# Stepwise mutation of a nanobody against a histidine-containing phosphotransfer protein

The target was a histidine-containing phosphotransfer protein from malvids, a group of flowering plants. Its site was a mostly helical surface, with an adjoining loop, where hydrophobic side chains lay among polar and acidic ones.

Target sequence: MESKHVHEQIAAMRQSFFNEEVLNENFSQLEQLEGKDNPNFVEEVFTMYLRDSIAFLETIEEAMKTIPIDSTKMDSILHQLKGSSASVGANKVLKEVNKTRQVLGKGNLERTKASILELRKEYDNFKAKLEPYFQI

Starting nanobody sequence: EVQLVESGGRLVRTGGSLRLSCAASGSISSILFLGWFRQAPGKEREVVALIFPGSRMPWHADFVKGRFTISRDNAKNTVYLQMNSLKPEDTAVYYCAAFDADDEPYYWGQGTQVTVSS

Backbone model:
């Protein structure tokens, strides 16, 4: 009884992430790999994604403090964050990474700073939504 | 289209080591992750290890943690599986696989046989 109700709540939460475009279908591809031999696979990958992503973001944010900025290094880190975000289906984070790479490539420092702030905000939102899902 | 070619499988004794290689070529821009699967006779194919593009985020199945290590050489588009402390239970055909964001089917190599003798 209680277990069935909890499963229904988890399914609804999961569906809301797709409806809000927080996740895309790449997350579903990741879920297909979870099985009896690796029952915590999706949670383990999510945990690693969050840790790698915050490290990337901190490095990018620190790099913006150095004059002159190393835009090649910054783009290399953003490229890595793009790949990992796509792999886990972090759709809104992925969109912000793509916007930041575009703005950085045009060389506008102020627009790049603004875009990095939005990227960090979107990462924080993603983490806040997804961590409770995996704690259930 | 992605093409995957495995190599390195052979007969080894219990406790031995072996390194598998997987060369990836073709249209790899949409690949979400690369990895190793294995299939023993009479068993279902199971994931062994995965590596994600642009990340230090390798994943290893519990039954190989501490013994197997996946790694990538980005310059060669090659993924490796270093296999240490091999056991007879590791005997299987090992497959390289790639997951494509744009297609439902996975890309699979032809497999490389690993045999661990007692």
């Amino acid at each position: 009884m209680e277990s069935k109700h909890v499963h229904e709540q988890i399914a609804a939460m999961r569906q809301s992430f797709f409806n809000e475009e927080v996740l895309n279908e790449n997350f579903s591809q990741l879920e297909q790999l979870e099985g009896k031999d690796n029952p915590n696979f999706v949670e383990e990958v999510f945990t690693m994604y969050l840790r790698d992503s915050i490290a990337f973001l901190e490095t990018i944010e620190e790099a913006m403090k150095t004059i002159p900025i190393d835009s090649t290094k910054m783009d290399s880190i953003l490229h890595q964050l793009k790949g990992s975000s796509a792999s886990v289906g972090a759709n809104k984070v992925l969109k912000e990474v793509n916007k930041t790479r575009q703005v950085l490539g045009k060389g506008n420092l102020e627009r790049t700073k603004a875009s990095i702030l939005e990227l960090r905000k979107e990462y924080d939102n993603f983490k806040a939504k997804l961590e409770p899902y995996f704690q259930i | 289209e992605v093409q995957l070619v495995e190599s390195g499988g052979r007969l080894v004794r219990t406790g031995g080591s072996l390194r598998l290689s997987c060369a990836a070529s073709g249209s790899i821009s949409s690949i979400l992750f690369l990895g190793w699967f294995r299939q023993a006779p009479g068993k279902e194919r199971e994931v062994v290890a995965l590596i994600f593009p642009g990340s230090r985020m390798p994943w290893h199945a519990d039954f190989v943690k501490g013994r197997f290590t996946i790694s990538r050489d980005n310059a060669k588009n090659t993924v490796y599986l270093q296999m240490n402390s091999l056991k007879p239970e590791d005997t299987a055909v090992y497959y390289c696989a790639a997951f494509d964001a744009d297609d439902e089917p996975y890309y699979w190599g032809q497999g490389t046989q690993v045999t661990v003798s007692s």

All structures and outcomes below were computed, so they are plausible predictions that remain experimentally unverified. Residues were numbered sequentially along each chain, not by an antibody scheme. Each step mutated the reference, the best binder so far, and was judged against it.

## 1. Phe52Val/Tyr106Phe

Phe52Val/Tyr106Phe was predicted to be damaging, so the starting design remained the reference. In CDR2, Phe52 had rested against target Leu30, Val45 and Ser87, whereas Tyr106 in CDR3 had only grazed the surface. The variant could not be placed reliably. Valine may have been too small to fill the ring's space, although neither mutation was tested alone.

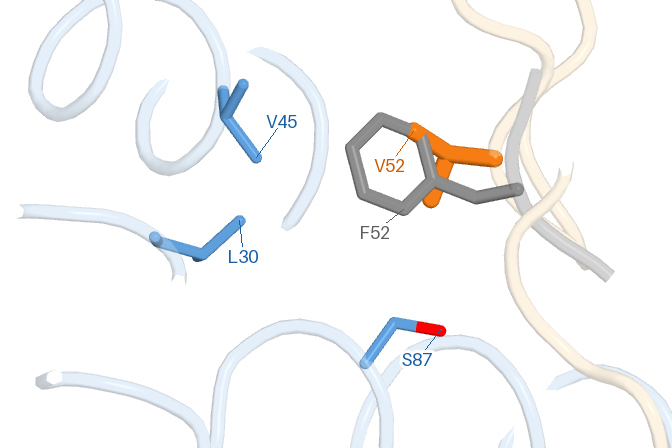
Phe52Val beside target Leu30, Val45 and Ser87, with the old side chain gray, the new one orange and target residues blue. Only one of the repeated predictions is pictured each time, with dashes for its possible hydrogen bonds; a bond that most other predictions lack is treated as absent in the text.

## 2. Phe33Tyr/Phe99Tyr

Predicted to be advantageous, Phe33Tyr/Phe99Tyr became the reference. Tyr33 in CDR1 preserved the contacts with target Leu30 and Leu33. In CDR3, Phe99 had lain against target Leu33, whereas Tyr99 met Gln29 and hydrogen-bonded to Asn26. A hydroxyl plausibly suited this polar border of the hydrophobic patch, but the gain belonged to the pair.

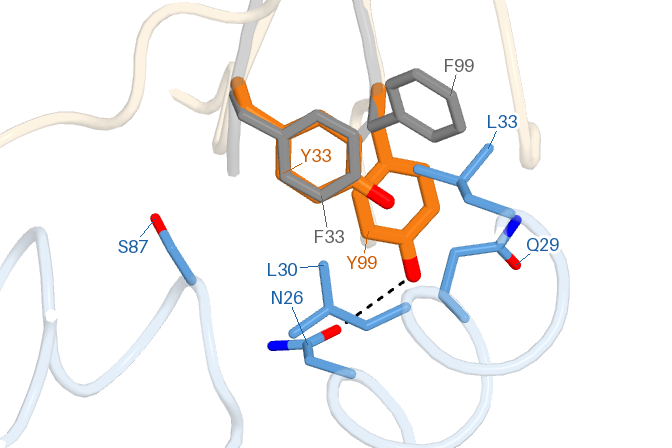
Phe33Tyr/Phe99Tyr with target Asn26, Gln29, Leu30, Leu33 and Ser87.

## 3. Trp59Asn/Pro105Leu

Trp59Asn/Pro105Leu was predicted to be severely damaging and was discarded. Trp59 in CDR2 had covered target Asn38, Phe41 and Met48 while hydrogen-bonding to Glu44; Pro105 in CDR3 had merely brushed target Gln29. No dependable binding arrangement emerged. Loss of the broad indole ring, which asparagine could not match, was the likelier cause.

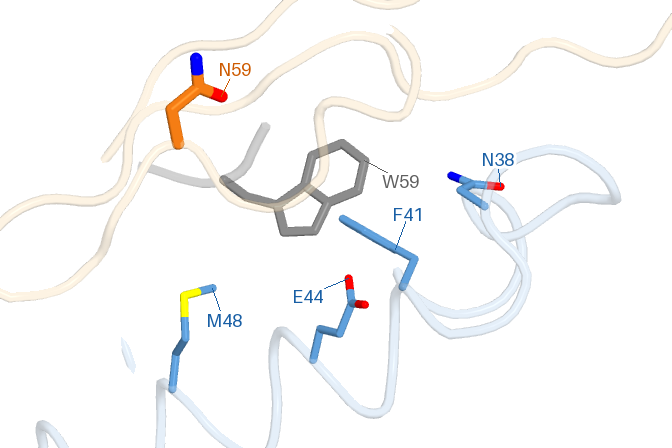
Trp59Asn with target Asn38, Phe41, Glu44 and Met48.

## 4. Gly54Tyr/Pro105Ala

Gly54Tyr/Pro105Ala was predicted to be advantageous and was carried forward. Gly54 in CDR2 had made only glancing contacts, but Tyr54 lay across target His79, Gln80, Gly83 and Ser84, where the small glycine and serine probably left room for a ring. Ala105 had no persistent partner. Elsewhere, binder Tyr106 gained a hydrogen bond to the target's Gln29 backbone, and binder Tyr33 lost contact with target Leu33.

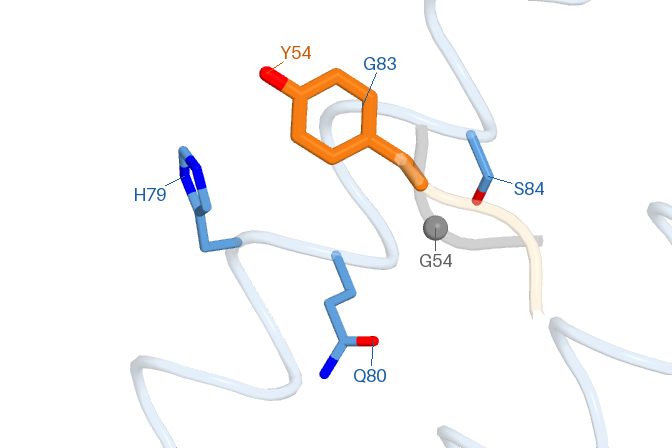
Gly54Tyr with target His79, Gln80, Gly83 and Ser84.

## 5. Tyr54Phe/Glu104Gln

Tyr54Phe/Glu104Gln was predicted to be tolerated, leaving the reference unchanged. Phe54 retained target Gln80, Gly83 and Ser84 but lost His79, suggesting that the ring mattered more than its hydroxyl. In CDR3, Gln104 only skimmed target Glu25, much as the glutamate had.

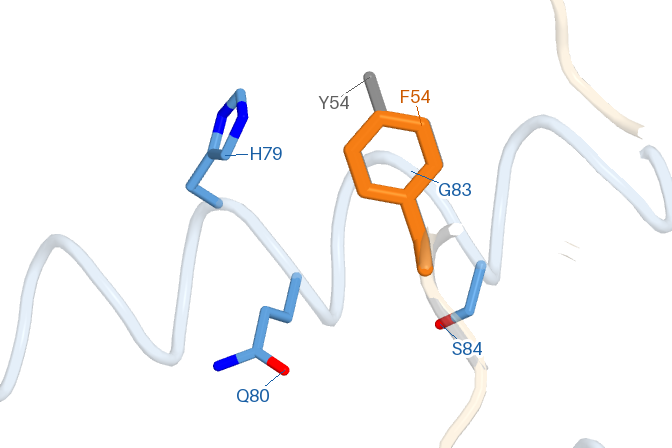
Tyr54Phe with target His79, Gln80, Gly83 and Ser84.

## 6. Tyr33Leu/Tyr99Ser

Predictions marked Tyr33Leu/Tyr99Ser as highly damaging, and it was dropped. Binder Tyr33 had contacted target Leu30, while Tyr99 had engaged target Gln29 and hydrogen-bonded to Asn26. With both rings removed, the nanobody's placement became uncertain. Serine kept a hydroxyl but presumably lacked tyrosine's reach and surface.

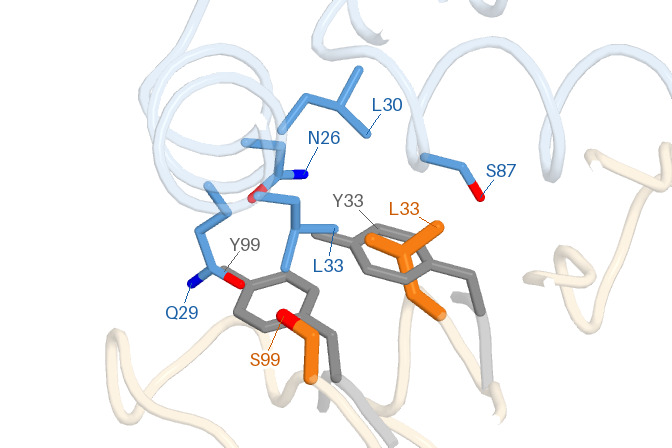
Tyr33Leu/Tyr99Ser with target Asn26, Gln29, Leu30, Leu33 and Ser87.

## 7. Tyr54Arg/Tyr106Ala

Tyr54Arg/Tyr106Ala was predicted to be strongly damaging and was rejected. Of the tyrosine's target partners, Arg54 kept only Gly83, while Ala106 gave up target Leu33 and the bond to the Gln29 backbone. The interface also shifted: binder Leu32 left target Ala86 and Ser87 for Asn26, binder Tyr33 exchanged target Leu30 for Leu33, and binder Met57 settled against target Met48. One or both lost rings may have steadied the nanobody's orientation.

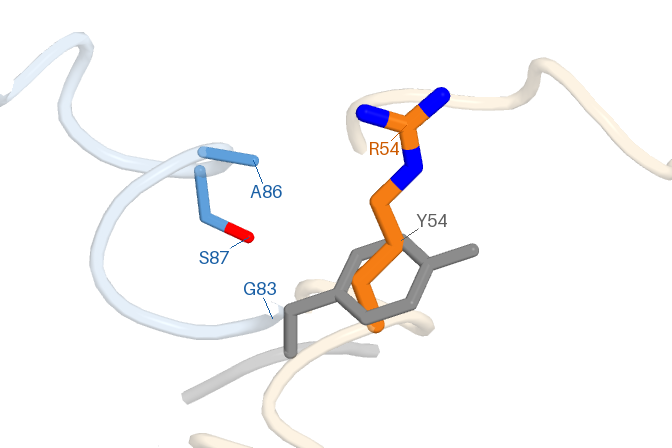
Tyr54Arg with target Gly83, Ala86 and Ser87, the old binder superimposed on the new pose.

## 8. Leu32Phe/Phe52His

Leu32Phe/Phe52His was set aside, with a severely damaging predicted effect. Leu32 in CDR1 had fitted against target Ala86 and Ser87, its backbone hydrogen-bonding to the latter, and binder Phe52 had covered target Leu30 and Val45. The variant yielded no trustworthy complex. Phenylalanine may have crowded the first site, or histidine may have been too polar for the second.

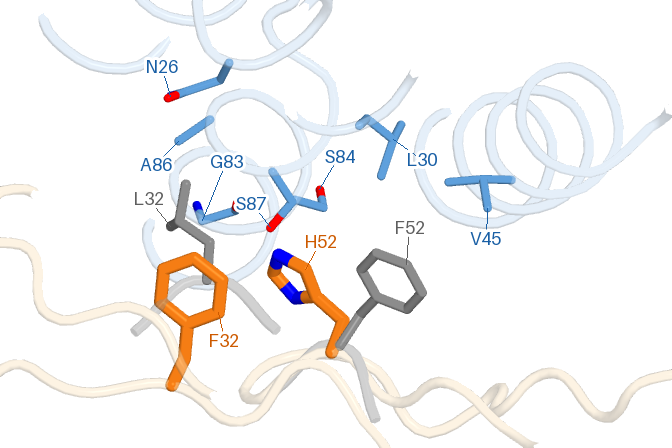
Leu32Phe/Phe52His superimposed on the earlier design's pose, near target Leu30, Val45, Ala86 and Ser87.

## 9. Met57Trp/Glu104His

The predicted effect of Met57Trp/Glu104His was neutral, and the reference stood. Met57 in CDR2 had grazed target Met48, and the larger tryptophan still made only faint contacts with Met48, Arg51 and Asp52. Binder His104 sat more closely against target Glu25 than glutamate had, without net benefit.

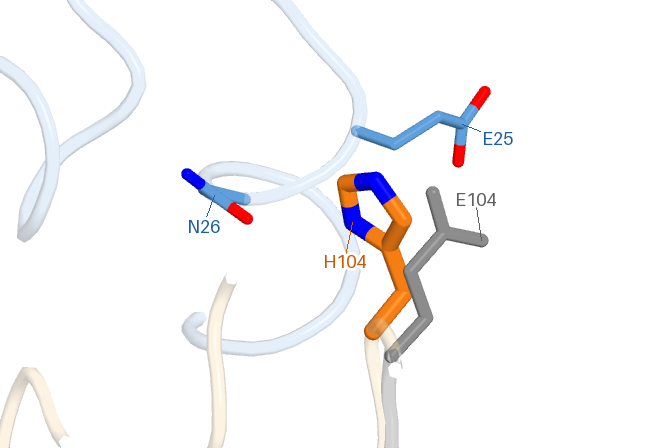
Glu104His with target Glu25 and Asn26.

## 10. Arg56Thr/Glu104Leu

Arg56Thr/Glu104Leu was predicted to be advantageous and became the reference. Despite its complementary charge, Arg56 in CDR2 had scarcely reached target Asp52. Thr56 nestled against that aspartate and hydrogen-bonded to it through both backbone and side chain. Binder Leu104 leaned on target Glu25, removing a nearby like charge. Because steps 5 and 9 had also removed that charge without gain, threonine seemed the likelier contributor, though it was not isolated.

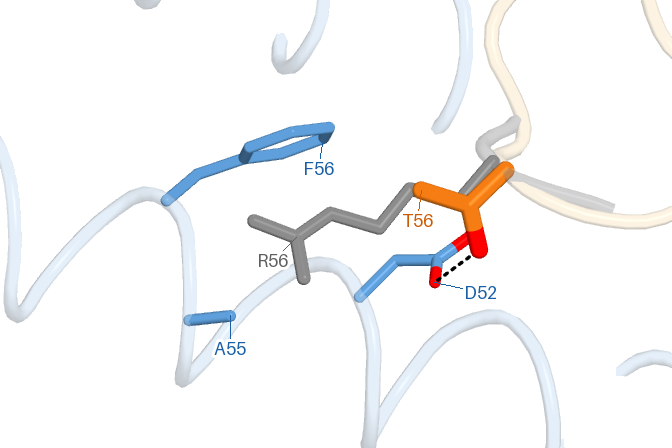
Arg56Thr with target Asp52, Ala55 and Phe56.

## 11. Pro58Lys/Asp103Glu

Predicted to be damaging, Pro58Lys/Asp103Glu was not kept. Local contacts did not explain this: CDR2 position 58 still only brushed target Met48, and CDR3 position 103 still lacked a stable partner. Nearby, binder Phe52 traded target Leu30 for Ser87, and binder Met57 gained target Met48 and Tyr49. Binder Tyr54 lost target Ser84, and binder Ser55 lost its bond to target Asp52, together suggesting a shift of CDR2.

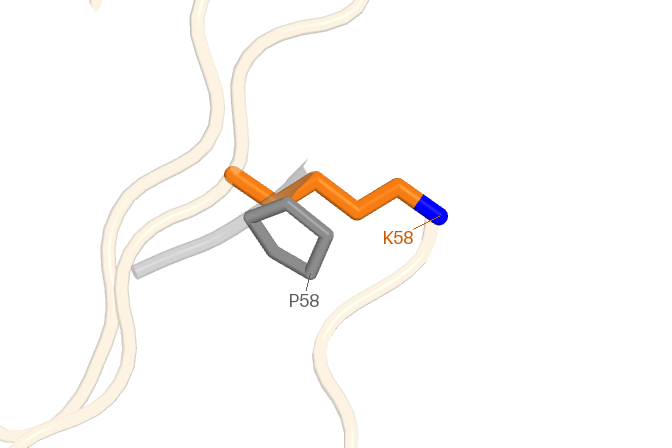
Pro58Lys, with no target residue near enough to be drawn.

## 12. Thr56Asn/Leu104Arg

Thr56Asn/Leu104Arg was predicted to be highly damaging and was discarded. Asn56 lost the threonine's hold on target Asp52, and neighbouring binder Ser55 lost its bond there too. Arg104 formed a salt bridge with target Glu25, but binder Tyr99 no longer lay against target Asn26, and Tyr106 lost its bond to target Gln29. The new charge pair apparently could not offset losses across two loops.

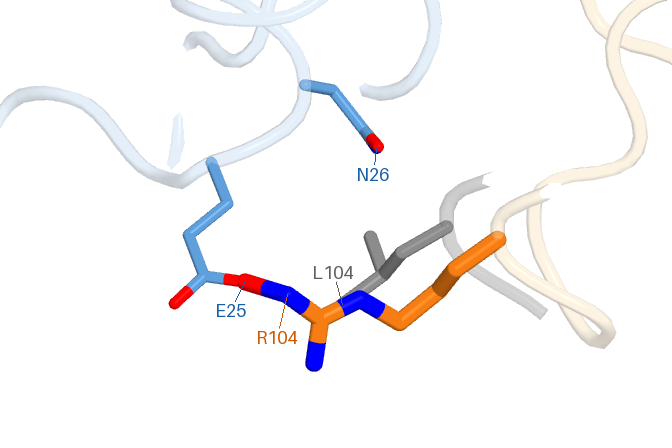
Leu104Arg with target Glu25 and Asn26.

## 13. Ser55Gly/Pro58Lys

Ser55Gly/Pro58Lys was predicted to be tolerated but was not adopted. Gly55 forfeited the hydrogen bond to target Asp52, and Lys58 stayed marginal. Binder Leu50, Phe52 and Pro53 gained target Leu33, Ser87 and Gly83, respectively, while binder Leu32 lost its bond to target Ser87 and Tyr54 lost target Gly83 and Ser84. These changes may have balanced out. Neither Lys58 nor loss of the Ser55 bond was therefore invariably harmful.

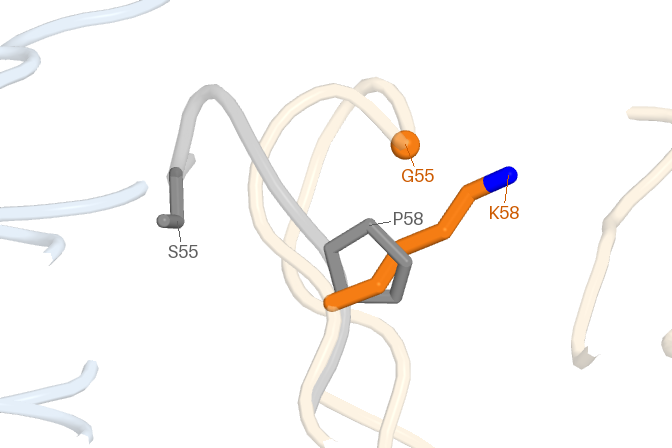
Ser55Gly/Pro58Lys, with the old binder superimposed on the new pose and no target residue near enough to be drawn.

## 14. Ile31Val/Ala101Gly

For Ile31Val/Ala101Gly, the prediction was essentially no change, and the reference was retained. CDR1 position 31 had no lasting target contact with either side chain, and CDR3 position 101 only skimmed target Asn26 before and after. Trimming such peripheral residues probably removed little of use.

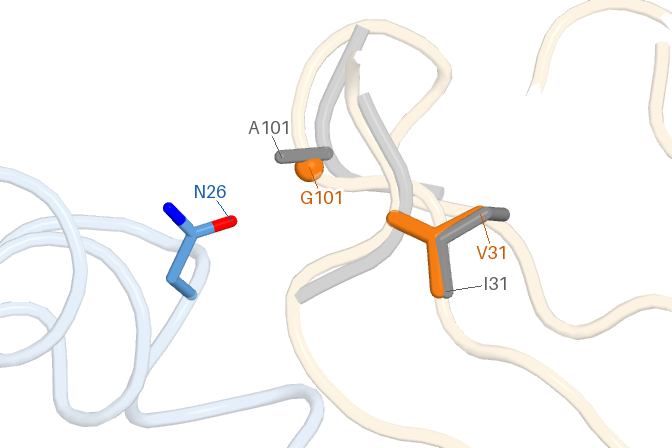
Ile31Val/Ala101Gly with target Asn26.

## 15. Leu104Val/Tyr106His

Leu104Val/Tyr106His was predicted to be tolerated, without displacing the reference. Val104 kept target Glu25 and added Gln29. His106 preserved the contacts with target Gln29 and Leu33 and also hydrogen-bonded to Gln29, so a smaller polar ring seemed an adequate substitute. Binder Tyr33 regained target Leu33, and framework Lys43 formed a salt bridge with target Asp37.

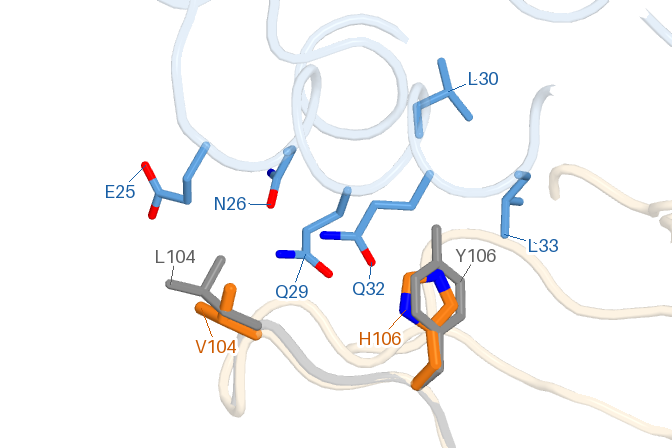
Leu104Val/Tyr106His near target Glu25, Gln29, Gln32 and Leu33.

## 16. Leu50Ile/Tyr106Gln

Leu50Ile/Tyr106Gln was predicted to be strongly damaging and was rejected. In CDR2, Ile50 still met target Phe41, but Gln106 lost the hydrogen bond and only grazed target Gln29 and Leu33. Binder Leu104 also left target Glu25. New contacts from binder Tyr33 and Val47 to target Leu33 and Asn38, respectively, did not compensate. Loss of the ring at 106 was the more evident explanation, although isoleucine may have contributed.

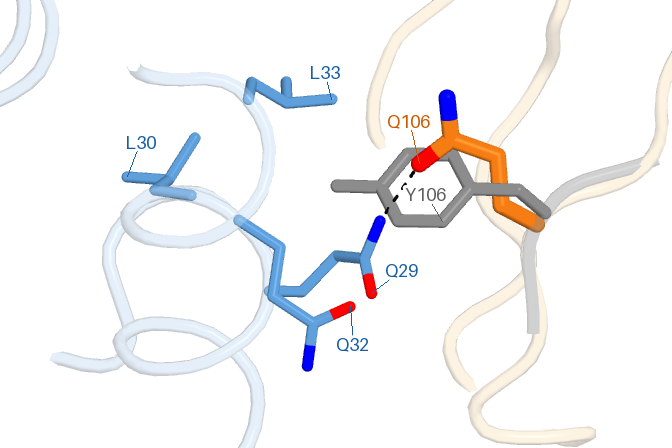
Tyr106Gln with target Gln29, Leu30, Gln32 and Leu33.

## The final design and the target's preferences

The best design came from step 10 and carried Phe33Tyr/Gly54Tyr/Arg56Thr/Phe99Tyr/Glu104Leu/Pro105Ala. Together these mutations were predicted to be highly advantageous over the start, and the interface was modelled with confidence.

Final nanobody sequence: EVQLVESGGRLVRTGGSLRLSCAASGSISSILYLGWFRQAPGKEREVVALIFPYSTMPWHADFVKGRFTISRDNAKNTVYLQMNSLKPEDTAVYYCAAYDADDLAYYWGQGTQVTVSS

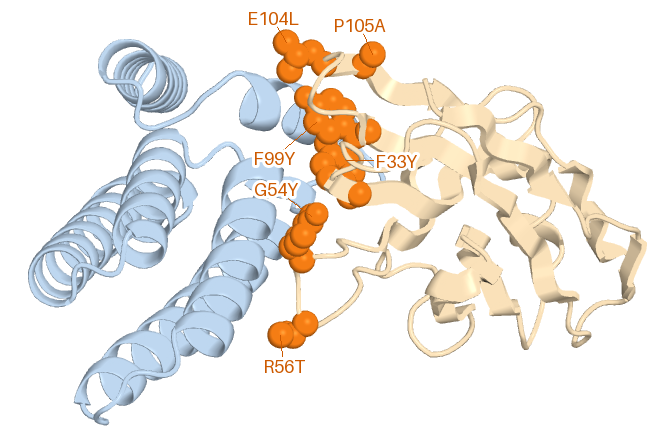
The final complex, with the target pale blue, the binder pale orange and side chains that differ from the start as orange spheres.

The predictions favored broad hydrophobic coverage of target Leu30, Leu33, Phe41, Val45 and Met48, supplied by binder Tyr33, Phe37, Leu50, Phe52 and Trp59. Beside this core, they favored keeping binder Leu32 against target Ala86 and Ser87, and placing tyrosine or phenylalanine at 54 over target Gly83 and Ser84.

At the polar margins, the preferred binder residues combined close contact with hydrogen bonding: threonine at 56 for target Asp52, tyrosine at 99 for target Asn26, and tyrosine or histidine at 106 for target Gln29. Binder positions 31, 55, 57, 101 and 104 were more permissive. Framework Glu46 and Asp62 remained near the like charges of target Asp37 and Glu44, but were never varied.

Because mutations came in pairs, individual attributions remained inferences. With that caveat, the predictions disfavored replacing interface rings with non-aromatic side chains, enlarging Leu32 while making position 52 polar, and gaining a peripheral salt bridge at the expense of established, close-fitting hydrogen bonds.